A tryptophan on a loop marks one end of the binding site on tetratricopeptide repeat protein 23-like isoform X1, from the Salmonidae. Beside it runs a helical surface of valine, alanine and leucine side chains, bordered by polar and charged groups.

The target sequence is: MNDNFTMTNTRSKPGLGLVEGGESDKGLASVSQRGMDDTGESMMMTPEEKLTQYDSRAQAFADTQQFDACIQDLVRCVALTRLVYGDGQLKLAQAHVRLAKAYLQFKGWAVQAQEHSARASELLPFCTPNSTSREDRVHILTCLLNIYLTQGGATLLLAKYPLPTLFL

The starting design is a 63-residue, two-helix minibinder: SEEDLRLLERQKRDYENFREELYSLIRDPKRRERDLRWFREEIRALDRRIRDAKRELERERRR

Modelled complex:
């Protein structure tokens, strides 16, 4: 049942490596790149740091079967990914597909799954299909596969249980 | 159930709070409309789910 083709889980764990308790805390306190606010007051997180946090937290919620909390954080990931990386980035398409899969697999919410799969499909043509990087081509193809599978699953579910009939 | 409805309503409130946070980061109204319209649609989808949950509770009450 391990159908996770996206390697985003690997990328989304960089923040977890930083929180490893076995690592000696950086008692060095040497270089703060976040300005001079290190007097014990909590630092404001940048949008990139928030994205990393929500990404990791969504995975932890999925791993503990807290699917509603997982989806809520994945929605935040889409919003922050757009803010940080913009409209035409592969990362935004990947975020939409990840959310679409979660809607379908965890909730059976086929309409939302289709909506986010469609948004990902609209983004991919602008992600440079002529990329010379082999790794980028693999990521694009993986994203396309996940879009196709999610749209197919959502379409089959809607064909079996049309929304008007289900909500009498 | 009542717990499902309360969960959905809390999720909507959390999204509304997150929307305000996003608005503080995106000050241009044209960019807000372009970049956050999808998020408003997400909240509306949650609203539809809330209405469905209320109907389900009413149906359970009649049985």
């Amino acid at each position: 049942m391990n159908d996770n083709f996206t390697m985003t889980n690997t990328r989304s764990k960089p923040g977890l490596g930083l929180v490893e308790g076995g690592e000696s805390d950086k008692g060095l306190a040497s270089v703060s790149q976040r300005g001079m606010d290190d007097t014990g007051e909590s630092m404001m997180m940048t949008p990139e740091e928030k994205l990393t946090q929500y990404d990791s937290r969504a995975q932890a919620f999925a791993d503990t079967q807290q699917f509603d909390a997982c989806i809520q954080d994945l929605v935040r990931c889409v919003a922050l990914t757009r803010l940080v990386y913009g409209d035409g980035q592969l990362k935004l398409a990947q975020a939409h597909v990840r959310l679409a899969k979660a809607y379908l697999q965890f909730k059976g919410w086929a309409v939302q799954a289709q909506e986010h799969s469609a948004r990902a499909s609209e983004l991919l043509p602008f992600c440079t299909p002529n990329s010379t990087s082999r790794e980028d081509r693999v990521h694009i193809l993986t994203c396309l596969l996940n879009i196709y599978l999610t749209q197919g699953g959502a379409t089959l579910l809607l064909a079996k249980y049309p929304l008007p009939t289900l909500f009498l | 159930s009542e717990e499902d409805l309360r969960l959905l309503e809390r999720q909507k409130r959390d999204y509304e709070n997150f929307r305000e946070e996003l608005y503080s980061l995106i000050r241009d109204p044209k960019r807000r409309e372009r970049d956050l319209r999808w998020f408003r649609e997400e909240i509306r989808a949650l609203d539809r789910r809330i209405r469905d949950a209320k109907r389900e509770l009413e149906r359970e009450r009649r049985r």

All the structures and effects on binding described here come from computational prediction, and none from experiment.

At the outset, the binder's first helix places L8 on target W109, Y15 on Q72 and V75, and F18 on R76, A79 and L80. From its second helix, W38 rests on the same nonpolar strip, D35 pairs with target R82, and E42 hydrogen-bonds to target Y103 and H116. Each mutant is made from the running best and compared with it.

The first mutant, E42D, sharply reduces predicted binding. Aspartate keeps the charge but is one methylene shorter, and the binder can no longer be placed with confidence. The carboxylate probably needs glutamate's length to reach target Y103 and H116.

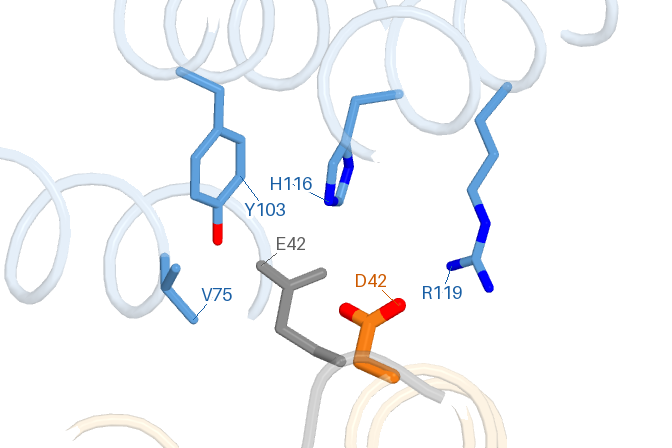
E42D, with the old side chain in gray, the new one in orange, and target V75, Y103, H116 and R119 in blue. Only one of the repeated predictions is pictured each time, with dashes for its possible hydrogen bonds; the description keeps to bonds found in a majority of the models.

With F18M, the modelled interaction gets much weaker. The phenyl ring lies across target R76, A79 and L80, whereas the methionine mutant finds no reliable placement. Both side chains are hydrophobic, which suggests that the ring's broad, rigid shape matters.

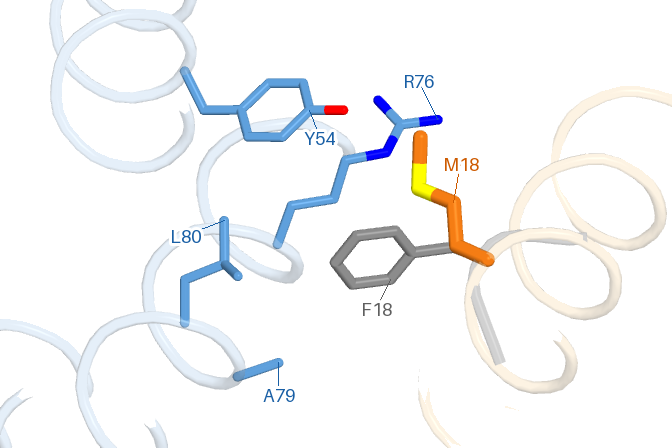
F18M laid onto the earlier design's pose, beside target Y54, R76, A79 and L80.

L7E/L8F, early in the first helix, is predicted to strengthen binding. F8 keeps the contact with target W109 and offers the indole an aromatic partner. E7 lies against target D68, which leucine only grazed, despite their like charges. Aromatic packing is a plausible benefit, but the pose shifts and neither mutation is tested alone. This mutant becomes the running best.

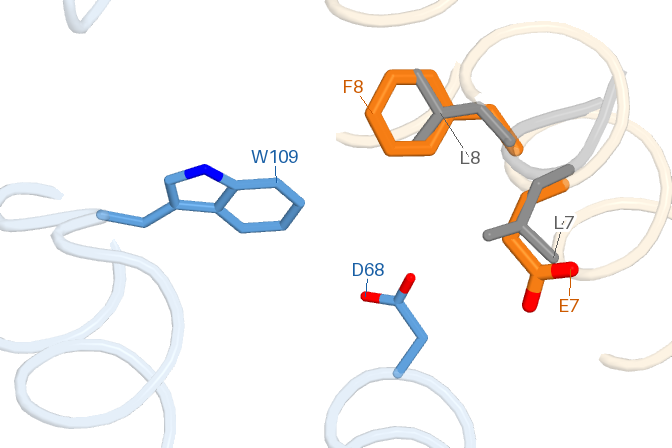
L7E/L8F with target D68 and W109.

On this new background, F18M greatly reduces predicted binding. The binder adopts a different pose, with M18 on target L141 and L144, away from the patch that F18 covers. The ring again appears to help locate the first helix.

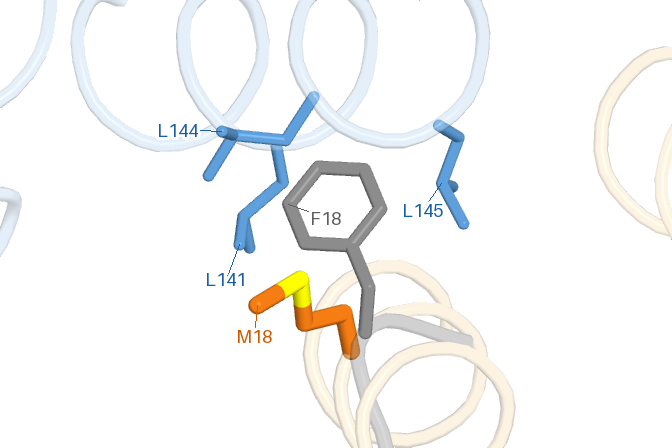
F18M with target L141, L144 and L145, the old binder laid onto the new pose.

E7D makes the modelled interaction far weaker. The shorter side chain loses its packing on target D68 while its charge stays close, so it may keep the repulsion without the compensating contact. The shifted pose adds a hydrogen bond from binder R31 to the target's L83 backbone, which is evidently not enough.

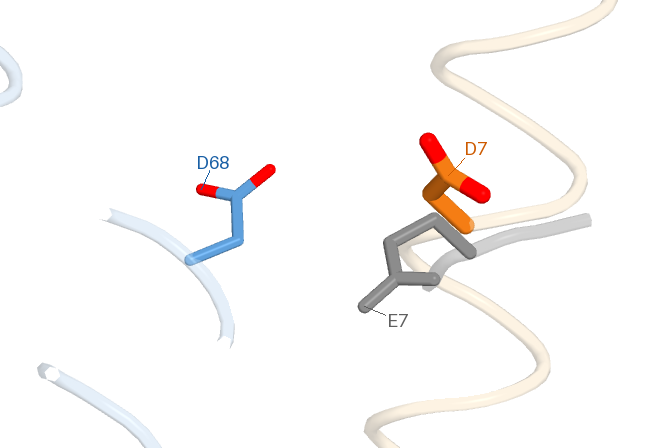
E7D beside target D68.

Predicted binding falls steeply with E21I/L25F, at the end of the first helix. Isoleucine cannot reproduce the salt bridge from E21 to target K50, and phenylalanine may be too bulky where L25 meets target L83. No dependable complex emerges, and either mutation could be responsible.

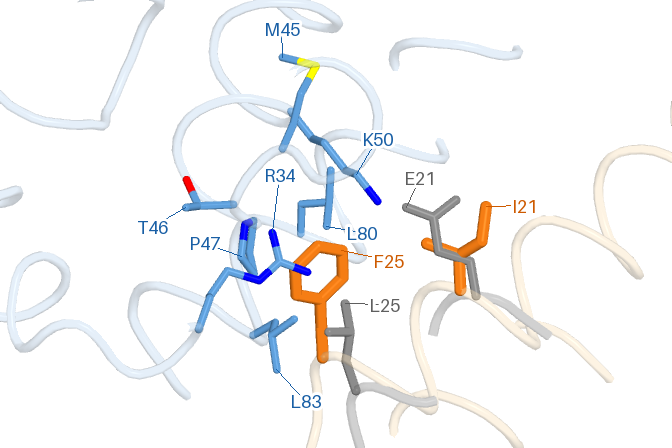
E21I/L25F laid onto the earlier design's pose, with target R34, M45, T46, P47, K50, L80 and L83.

D14R/E21A is predicted to weaken binding severely, leaving the pose uncertain. D14 only brushes target Q72 and R76, but an arginine there would bring positive charge toward R76. Alanine also removes the bridge to target K50, a loss shared with the previous mutant.

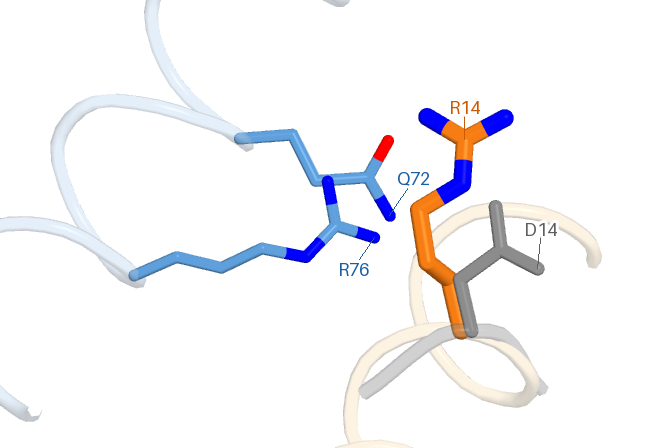
D14R laid onto the earlier design's pose, near target Q72 and R76.

W38E reduces predicted binding. Tryptophan spans target V75, V78, A79, H116 and R119, while glutamate instead forms salt bridges with R82 and R119. The binder shifts, and its F18 loses contact with target A79. The new ion pairs seem a poor exchange for a large buried surface.

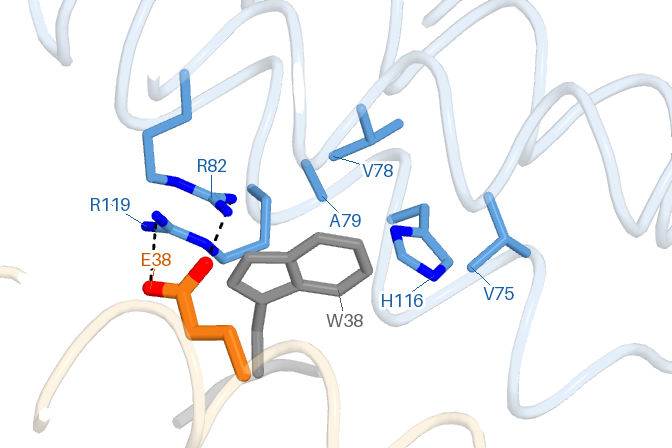
W38E among target V75, V78, A79, R82, H116 and R119.

With E42K, the modelled interaction gets much weaker, and no trustworthy pose remains. Lysine reverses the charge and cannot accept hydrogen bonds from target Y103 or H116. Taken with E42D, this suggests that the position needs both a carboxylate and sufficient reach.

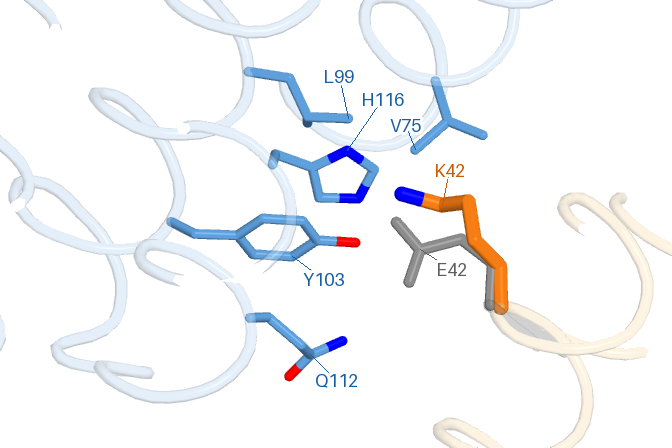
E42K laid onto the earlier design's pose, with target V75, L99, Y103, Q112 and H116.

K30E/R34E, at the start of the second helix, greatly reduces predicted binding. K30 has no lasting target contact and R34 only skims target R82, so the old contacts do not explain why the binder loses a well-defined position. Added negative charge near target D87 is one possibility.

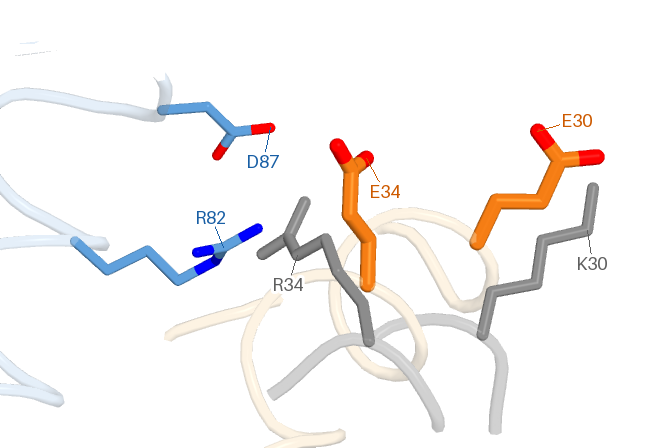
K30E/R34E with target R82 and D87.

Y15I/R49Q is predicted to weaken binding substantially. In the running best, Y15 covers target Q72 and V75, while R49 lies against W109 and hydrogen-bonds to Q112. Both replacements are shorter and may fail to reach these partners, although the mutant's placement is too uncertain to show this.

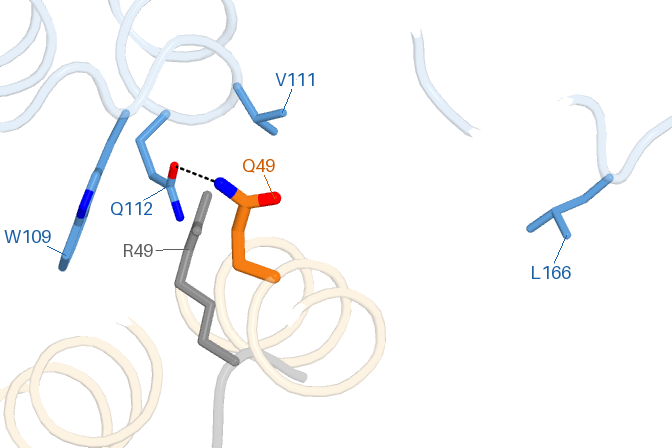
R49Q with target W109, V111, Q112 and L166.

The modelled interaction gets weaker with D35Q/W38Y. Q35 still touches target R82 but gives up the salt bridge, and Y38 settles on R82 in place of tryptophan's wider footprint. As with W38E, the pose shifts and position 38 leaves the nonpolar strip, though here the lost charge may also contribute.

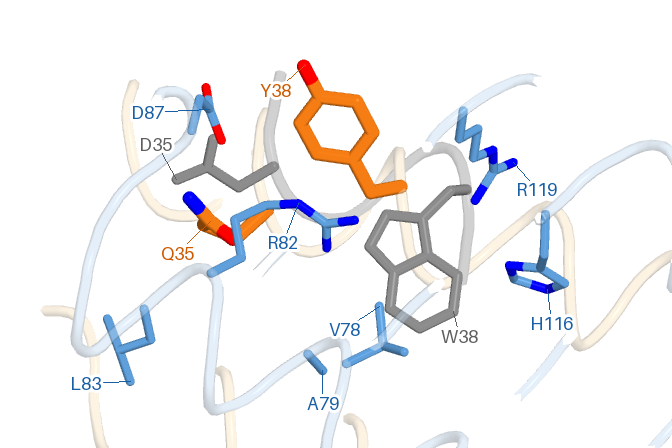
D35Q/W38Y with target V78, A79, R82, L83, D87, H116 and R119.

R10Y/R49V sharply reduces predicted binding. Position 10 gains only a glancing contact with target Q72, while valine loses R49's packing on W109 and its hydrogen bond to Q112. The binder shifts, drawing its Q11 and Y15 off target Q72. Both mutants lacking R49 fare badly, but each carries a second mutation.

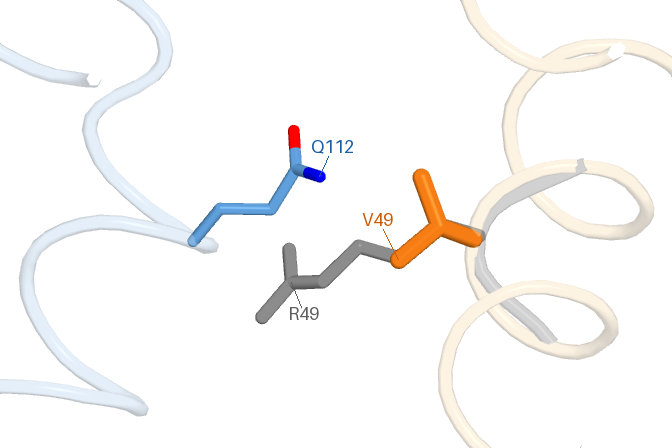
R49V near target Q112, the old binder laid onto the new pose.

R10N/I26L is predicted to weaken binding. Position 10 has no persistent partner before or after, and loop residue 26 touches target L83 as either isomer. The contacts leave this result unexplained.

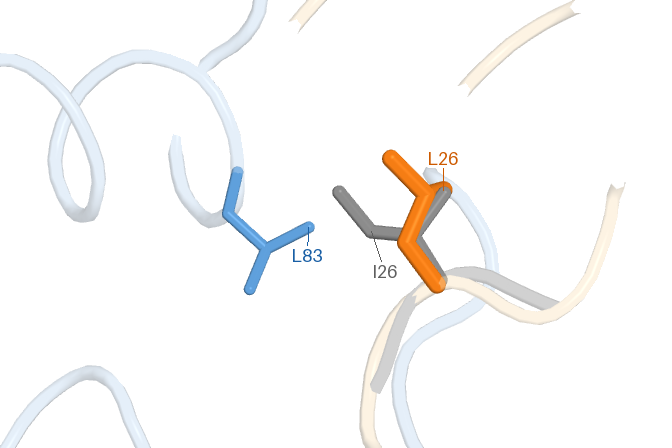
I26L beside target L83.

With Q11H, predicted binding is improved. Glutamine rests on target Q72, whereas histidine hydrogen-bonds to D68 and fits against D68, I71 and W109. A ring that is both aromatic and polar plausibly suits this mixed surface. As the pose adjusts, binder E7 and D14 gain salt bridges to target K107 and R76, respectively. Q11H joins L7E/L8F in the running best.

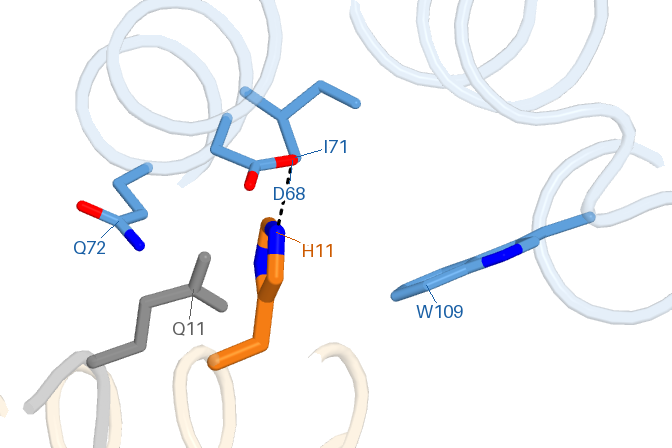
Q11H with target D68, I71, Q72 and W109.

Y23P makes the modelled interaction stronger and is carried forward. Neither residue holds a contact with the target, so the effect is probably indirect: proline may reshape the end of the first helix. In the shifted pose, binder D4 and E7 reach target W109 and F8 reaches Q112, while H11 leaves D68 and I71.

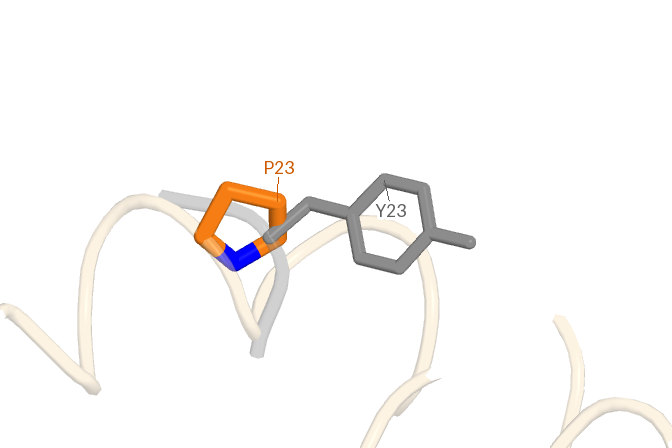
Y23P, with the old binder laid onto the new pose.

The best design overall is L7E/L8F/Q11H/Y23P, whose predicted binding is greatly improved over the start and whose interface is modelled with confidence. Its sequence is: SEEDLREFERHKRDYENFREELPSLIRDPKRRERDLRWFREEIRALDRRIRDAKRELERERRR

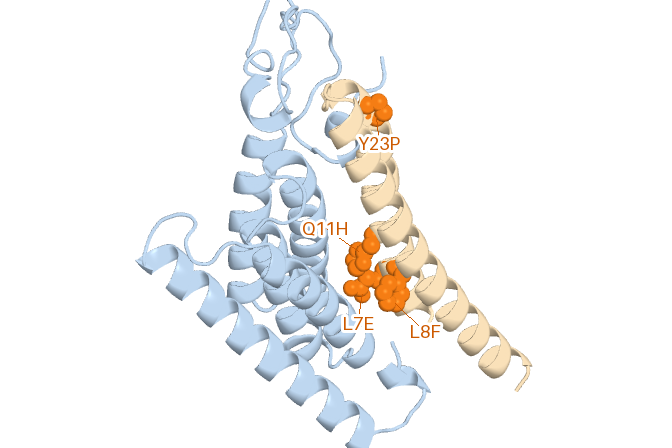
The final complex, with the target in pale blue, the binder in pale orange and the mutated side chains as orange spheres.

The predictions favor a binder that covers the target's nonpolar strip, from V75 to L83, with broad aromatic side chains. Binder F18 and W38 have the most direct support, with Y15, L22 and F39 packing alongside. At one end, binder F8, D4 and E7 gather around target W109. Histidine is favored at binder position 11, where it finally lies on target Q72 and V75, and proline at position 23, outside the interface.

Around this core, the favored design pairs charges: binder E7, D14, D35 and E42 meet target K107, R76, R82 and R119, respectively, while binder R34 and R49 meet D87 and E115. Partners can change as the pose moves, as they do for E42, but glutamate is preferred to aspartate at both 7 and 42. The predictions argue against shortening those acids, reversing charges along the rim, or trading the central rings for flexible or charged side chains.